Client: The target is a DUF2533 family protein from Paenibacillus: MNVHEAITKHTQKQHAHLERFMELENERELAIEQAVALCAAGLPFNVEPINAATARINSHAQKGISPTRVFVTEEMLREFAKSKR

The starting antibody Fv, numbered sequentially along each chain, is: VH: DVQLQESGPSLVKPSQTLSLTCSVTGDSDSNDKLSWIRKFPGNRLEYMGYVSYFEYSRYNPSLKSRISITRDTSKNQYYLDLNSVTTEDTATYYCANKRLRYWGQGTLVTVSA VL: DIVLTQSPATLSVTPGNSVSLSCRASQSVNNFLHWYQQKSHESPRLLIKFALVLESGIPSRFSGSGSGTDFTLSINSVETEDFGMYFCQQQKSSNYTFGGGTKLEIK

Backbone model:
């Protein structure tokens, strides 16, 4: 494998890694938005889907260069929902 | 409030590239994604894709070889490019953010010889 | 792709009566199902988010129910301003899809 081929393969691998991160990030963001909407409406909400996605994001970050995310408690979600109204 | 407005040509010839701009004003979250959606004659809506705040794009697989969604890194402008258009691409084009909570007014693009 | 099938295609109603619109998904979308209204020459307007939650500013005569694959939008005591197109939309997949729509028209 020549240097040009090695660089191209490395770039393709990093691109695929970030695409997977975006899939996981979208799952986490959607779970947050659902929990915030339910919380703001005074309905039961669950942070578990947020934290399942967070765990997958953080596990993925051990395999390449991508962001990590913070786990969320119910109290954090309630405070965030108040600031968003 | 967030406001979005699409701009660009209303008429494009077949085989050309359709290019649109979305301008966003108001309270916009830095982590927000900007999406493009189109509505065909006959009221069918199609999600086209998005560009993220760190400039990663994801596209509807049916458009993947022809579409580019980008943003101006200096601010609140977003671009749609659709290559090699045909009359089947005639539609009203919308930009939307906040996971399709806020929509622009839409712009009709007709693809005609 | 997740296919959303809306029924009926057209629903004729006398103002003051109540209606229900159906959206069925080809696979589970959990509660990541949203409802939009679109009147002639307007942009889509979000009505219900996450199957159940009424969007701010939307009249309380609108409500949503369902989860998984079967969803319903209900309008109690339809008003003349409610006539137009209604679309369901899923966000379970990042490749969002829309239903084919239900046209609500005056009987």
């Amino acid at each position: 494998m020549n240097v040009h081929e090695a660089i191209t393969k490395h770039t393709q691998k990093q691109h695929a890694h970030l695409e997977r991160f975006m899939e996981l990030e979208n799952e986490r963001e959607l779970a947050i938005e659902q929990a915030v909407a339910l919380c703001a409406a005074g309905l039961p909400f669950n942070v578990e889907p947020i934290n399942a996605a967070t765990a997958r994001i953080n596990s993925h970050a051990q395999k390449g260069i991508s962001p990590t995310r913070v786990f969320v408690t119910e109290e954090m979600l309630r405070e965030f929902a108040k600031s968003k109204r | 409030d967030v406001q979005l407005q699409e701009s660009g040509p209303s008429l494009v010839k077949p085989s050309q590239t359709l290019s649109l701009t979305c301008s966003v004003t108001g309270d916009s979250d830095s982590n927000d994604k900007l999406s493009w959606i189109r509505k065909f004659p006959g009221n069918r809506l199609e999600y086209m894709g998005y560009v993220s705040y760190f400039e990663y794009s994801r596209y509807n697989p049916s458009l993947k070889s022809r579409i580019s969604i980008t943003r101006d890194t200096s601010k609140n402008q977003y671009y749609l490019d659709l290559n090699s258009v045909t009359t089947e691409d005639t539609a009203t084009y919308y930009c939307a953010n906040k996971r399709l909570r806020y929509w622009g007014q839409g712009t009709l693009v007709t693809v005609s010889a | 792709d997740i296919v959303l099938t809306q029924s009926p295609a057209t629903l004729s109603v006398t103002p003051g009566n109540s209606v229900s619109l159906s959206c069925r998904a080809s696979q589970s979308v959990n509660n990541f199902l949203h409802w939009y209204q679109q009147k002639s020459h307007e942009s889509p307007r979000l009505l219900i988010k996450f199957a159940l939650v009424l969007e701010s500013g939307i009249p309380s005569r609108f409500s949503g129910s369902g989860s998984g694959t079967d969803f319903t939008l209900s309008i109690n005591s339809v008003e003349t301003e409610d006539f137009g197109m209604y679309f369901c939309q899923q966000q379970k997949s990042s490749n969002y899809t829309f239903g084919g729509g239900t046209k609500l028209e005056i009987k």

Consultant: Every structure and effect I describe comes from a computed model of the interface, not from measurement.

Client: The first step combines heavy K33Q, Y50E and R58Y. What happens?

Consultant: Heavy K33 hydrogen-bonds to target N26 and forms a salt bridge with E29, heavy Y50 rests on target M22, and heavy R58 pairs with target E23. Predicted affinity is lower, and the variant has no reliable placement. Trading two positive charges for a negative one probably suits this acidic helix poorly.

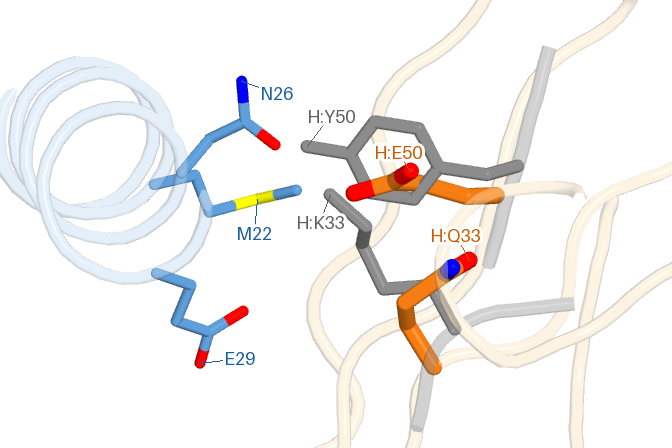
Heavy K33Q and Y50E near target M22, N26 and E29, with old side chains gray, new ones orange and target residues blue. These views use one predicted model apiece and draw its polar contacts as dashes; the description keeps to bonds found in a majority of the models.

Client: What about heavy Y50V with light F32L and F50M?

Consultant: Besides the heavy Y50 contact with target M22, this alters light F32, against target L30 and Q34, and light F50, against target E33, Q34 and A37. It is expected to reduce affinity sharply. The binding geometry is uncertain, but losing three aromatic rings plausibly costs broad contact.

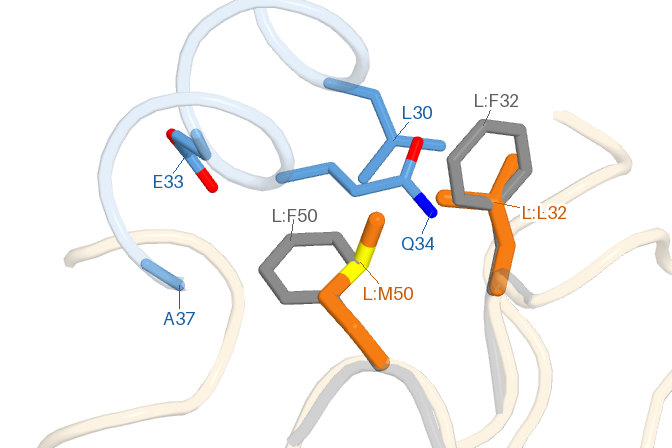
Light F50M and F32L, overlaid on the earlier pose, near target L30, E33, Q34 and A37.

Client: And light F50W alone?

Consultant: This enlarges the CDR-L2 ring lying over target E33, Q34 and A37. Predicted affinity is lower. No dependable pose emerges, so poor fit of the bulkier ring is only a guess.

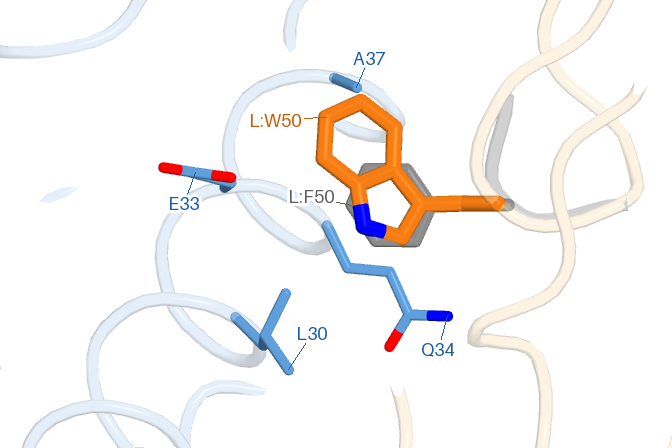
Light F50W beside target L30, E33, Q34 and A37.

Client: Suppose it is light F50N?

Consultant: A small amide replaces the ring on that same patch, which is expected to reduce affinity. The placement is again unsettled, though asparagine would presumably cover less of the helix.

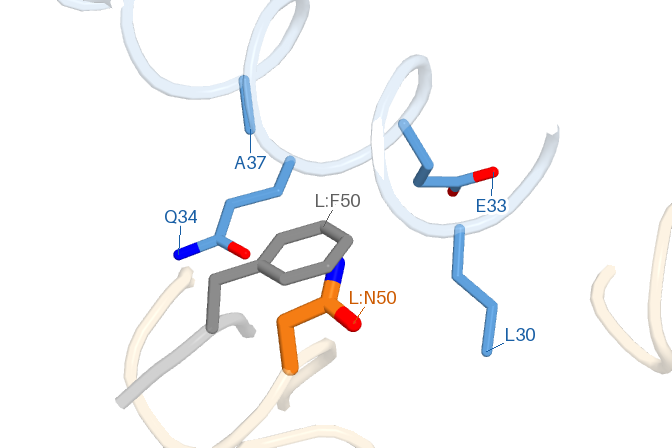
Light F50N beside target L30, E33, Q34 and A37.

Client: Next come heavy D29N, Y53F and Y56R.

Consultant: Heavy D29 has no lasting contact, heavy Y53 hydrogen-bonds to target R69, and heavy Y56 leans on target L18. Predicted affinity is lower, with no trustworthy pose. The missing hydroxyl or a charge beside leucine could be responsible, but this step cannot separate them.

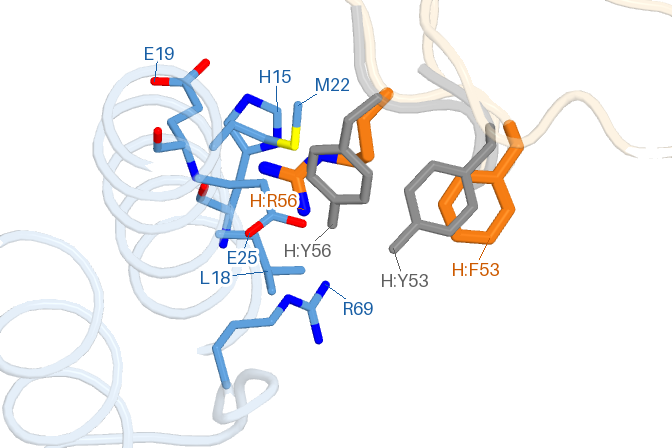
Heavy Y56R and Y53F, overlaid on the earlier pose, near target L18, E19, M22 and R69.

Client: How about heavy Y50S with light F50H and S94H?

Consultant: Heavy Y50 covers target M22, light F50 covers target E33, Q34 and A37, and light S94 only grazes target N26. The combination is expected to reduce affinity. Its contacts cannot be trusted, although losing nonpolar surface on both chains is a possible cause.

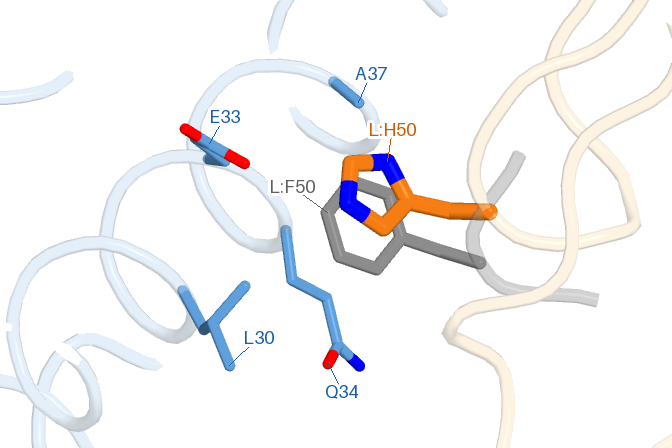
Light F50H near target L30, E33, Q34 and A37.

Client: What does light F32Y do?

Consultant: It adds a hydroxyl to the CDR-L1 ring that sits against target L30 and Q34. Predicted affinity is higher, and this becomes the baseline. Tyrosine keeps both contacts and hydrogen-bonds to target Q34, so it likely satisfies the polar amide without sacrificing packing.

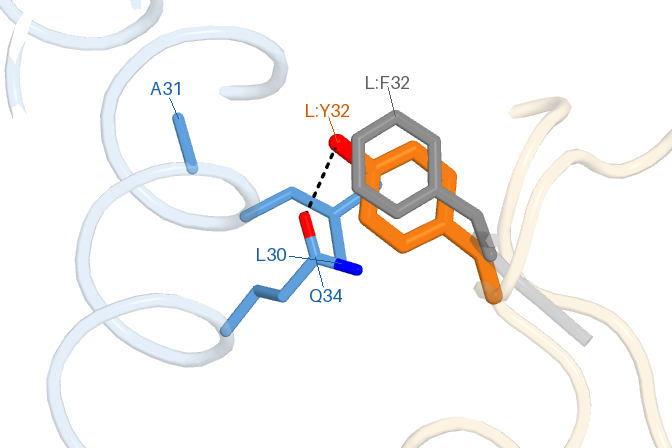
Light F32Y beside target L30, A31 and Q34.

Client: And heavy K98F?

Consultant: This CDR-H3 lysine has no consistent contact with the target. The mutation is expected to enhance affinity greatly and is carried forward. The new ring lies against target N26, and heavy Y50 gains a hydrogen bond to that residue. Meanwhile heavy Y56 leaves target L18, and heavy R99 loses a hydrogen bond to target N26 and its salt bridge with E29. Filling the space beside N26 apparently outweighs those losses.

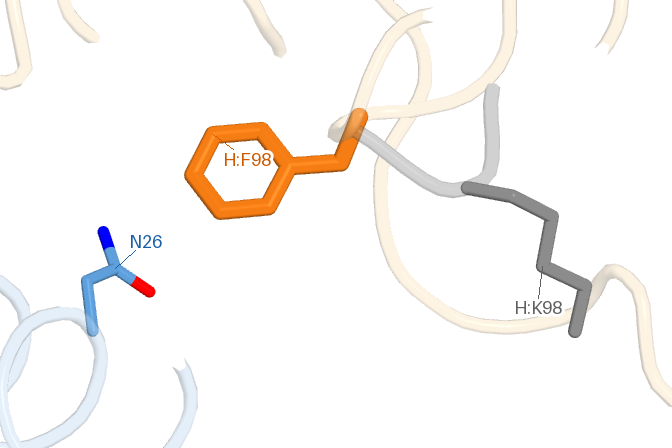
Heavy K98F beside target N26, with the old binder overlaid on the new pose.

Client: What about heavy Y56L?

Consultant: In the baseline, this CDR-H2 tyrosine contacts target E19 and M22. Predicted affinity is essentially unchanged, so the baseline stays. Leucine keeps both contacts and reaches target L18, suggesting that the ring is dispensable here.

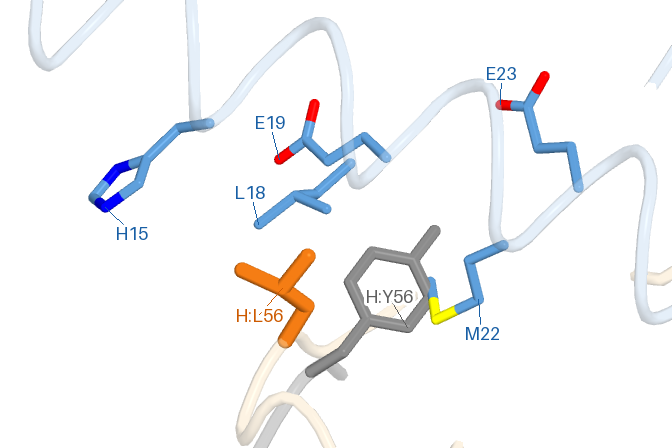
Heavy Y56L near target H15, L18, E19, M22 and E23.

Client: And heavy Y56L together with light N31Q and L52I?

Consultant: Heavy Y56 again starts on target E19 and M22, light N31 just brushes target Q34, and light L52 makes no stable contact. Together they are expected to enhance affinity, and all three enter the baseline. Heavy L56 spans target H15, L18, E19 and M22, and heavy Y50 gains contact with M22. Light I52 meets target L38, while light Q31 remains marginal. Extra nonpolar contact at both ends of the site may explain it. Since heavy Y56L alone is neutral, the light mutations probably contribute, but neither is isolated.

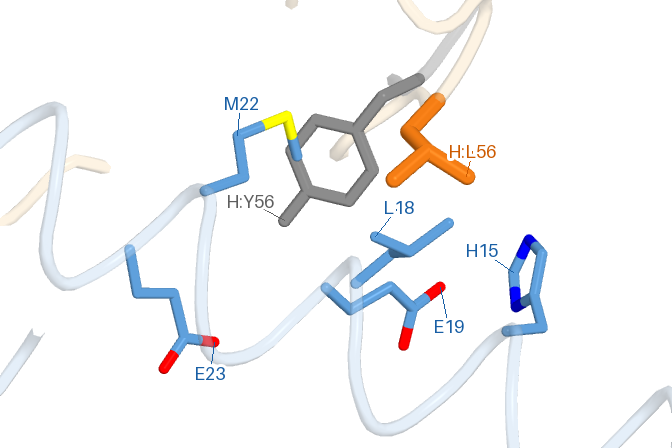
Heavy Y56L near target H15, L18, E19, M22 and E23.

Client: Now take heavy R99S with light Y32S and F50H.

Consultant: Heavy R99 hydrogen-bonds to the backbone of target N26, lies along L30 and E33, and forms a salt bridge with E33. Light Y32 contacts target L30 and bonds to Q34, while light F50 covers target L30, E33, Q34 and A37. Predicted affinity is much lower. Heavy S99 loses its hold, light S32 hardly reaches target Q34, and light H50 keeps only target Q34 and A37. Neighbors pick up target L30, A37 and L43, but that seemingly cannot replace the lost packing and charge pairing.

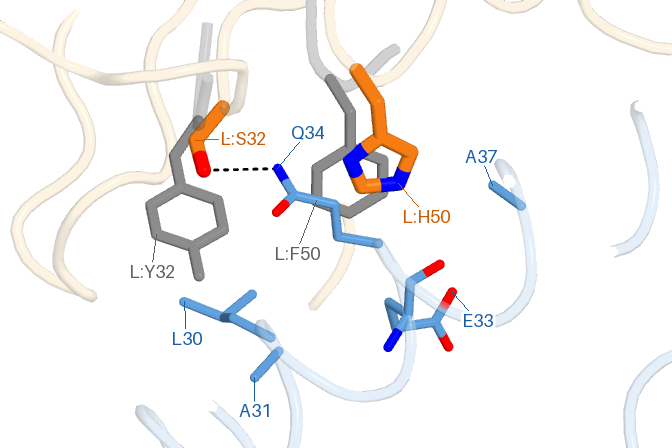
Light F50H and Y32S near target L30, E33, Q34 and A37.

Client: What of light Y32Q by itself?

Consultant: The tyrosine provides packing against target L30 and Q34, plus the hydrogen bond to Q34. Replacing it is expected to reduce affinity. Glutamine retains that bond and the L30 contact but no longer lies against Q34. Even with light Q31 now bonding to target Q34 and heavy S52 touching target M22, the ring's surface appears to be missed.

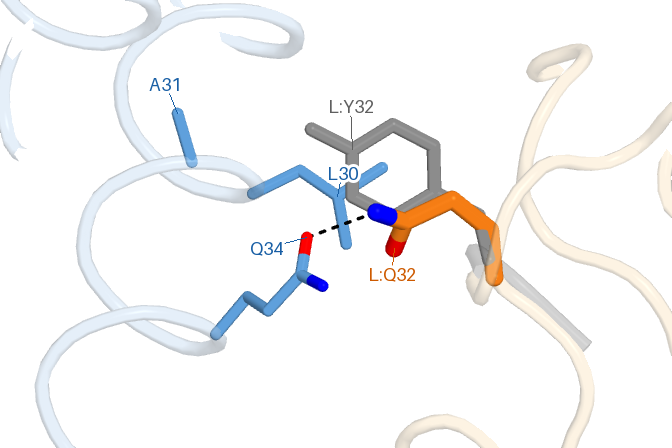
Light Y32Q beside target L30, A31 and Q34.

Client: And heavy F98S?

Consultant: This removes the ring resting on target N26. Predicted affinity is lower. Serine makes no persistent contact, and heavy Y50 loses its bond to N26, although heavy R99 recovers its earlier links to target N26 and E29. That resembles the arrangement with lysine, suggesting that phenylalanine both supplies contact and organizes its neighbors.

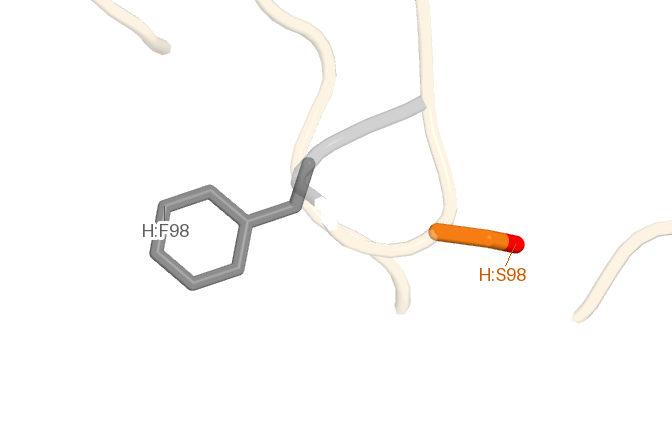
Heavy F98S, with the old binder overlaid on the new pose and no target residue close enough to draw.

Client: How does heavy Y50V fare alone?

Consultant: Heavy Y50 lies against target M22 and hydrogen-bonds to N26. The mutation is expected to reduce affinity. Valine holds neither contact, heavy K33 loses its bond to target N26, and heavy L56 leaves target M22, though heavy F54 gains target L18. Valine is probably too short to support this cluster.

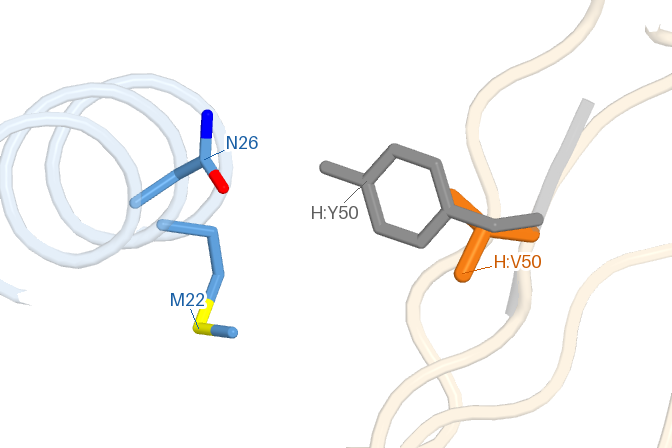
Heavy Y50V near target M22 and N26.

Client: Consider heavy Y50F and R99M with light F50V.

Consultant: Heavy Y50 engages target M22 and N26, heavy R99 engages target N26, L30 and E33, and light F50 spans target L30, E33, Q34 and A37. Predicted affinity is far lower. Heavy F50 keeps only target M22, heavy M99 only target L30, and light V50 only target A37. The pose moves, pulling light Y32 off target L30 and light I52 off target L38. Lost hydrogen bonds, charge pairing and ring surface may all contribute.

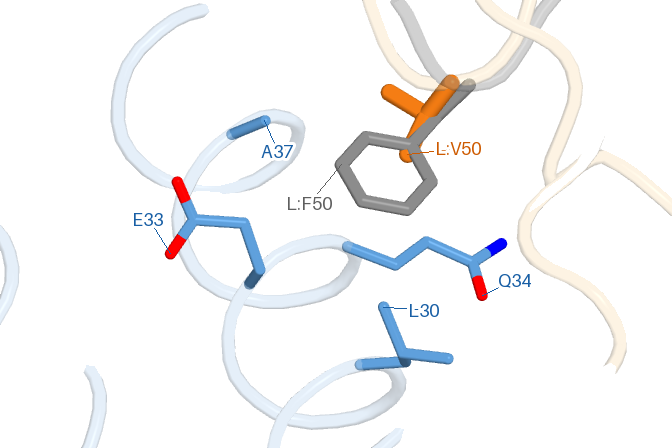
Light F50V near target L30, E33, Q34 and A37.

Client: And heavy D29N alone?

Consultant: This CDR-H1 aspartate has no sustained target contact. Predicted affinity is about the same, and the baseline stands. Asparagine makes none either, so the charge here probably matters little.

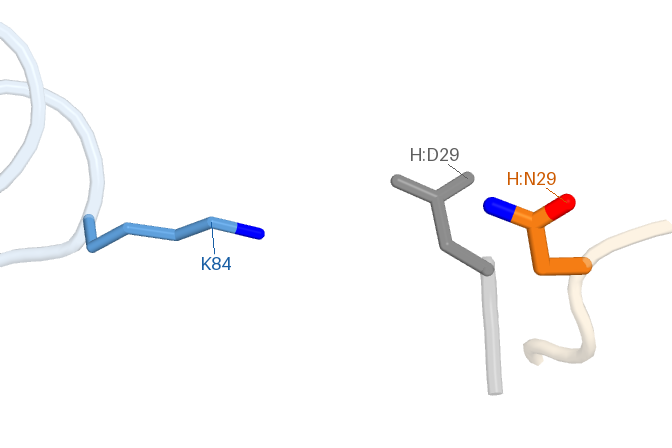
Heavy D29N with target K84.

Client: Which design is best overall?

Consultant: The one carrying heavy Y56L and K98F with light N31Q, F32Y and L52I. Its predicted affinity is much higher than the start's, and its interface is modelled with confidence: VH: DVQLQESGPSLVKPSQTLSLTCSVTGDSDSNDKLSWIRKFPGNRLEYMGYVSYFELSRYNPSLKSRISITRDTSKNQYYLDLNSVTTEDTATYYCANFRLRYWGQGTLVTVSA VL: DIVLTQSPATLSVTPGNSVSLSCRASQSVNQYLHWYQQKSHESPRLLIKFAIVLESGIPSRFSGSGSGTDFTLSINSVETEDFGMYFCQQQKSSNYTFGGGTKLEIK

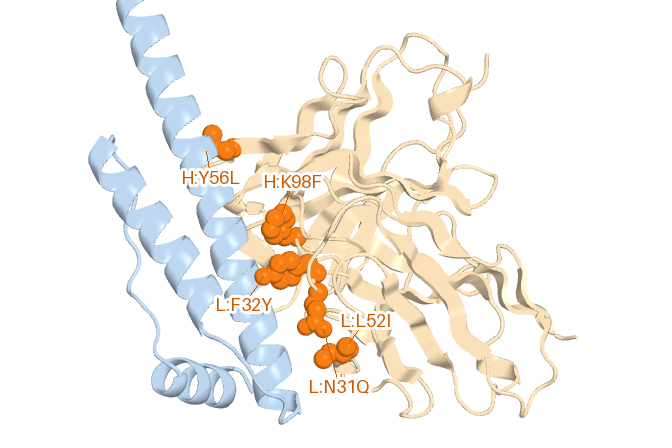
The whole final complex, with the target pale blue, the binder pale orange and side chains that differ from the start as orange spheres.

Client: So what does this target want from a binder?

Consultant: The predictions favor aromatic rings along the helical face from target H15 to L38, flanked by positive charges. The best-supported choices are phenylalanine at heavy 98 against target N26, tyrosine at heavy 50 bridging target M22 and N26, tyrosine at light 32 on target L30 and Q34, and phenylalanine at light 50 over target E33 to A37.

They also favor keeping heavy K33, R58 and R99 opposite target E29, E23 and E33 respectively, although those positions change only in combinations. At the edges, leucine at heavy 56 and isoleucine at light 52 fit the nonpolar patches around target L18 and L38. Avoid replacing the central rings with smaller side chains, enlarging light 50 to tryptophan, or stripping the charges that face the target's glutamates.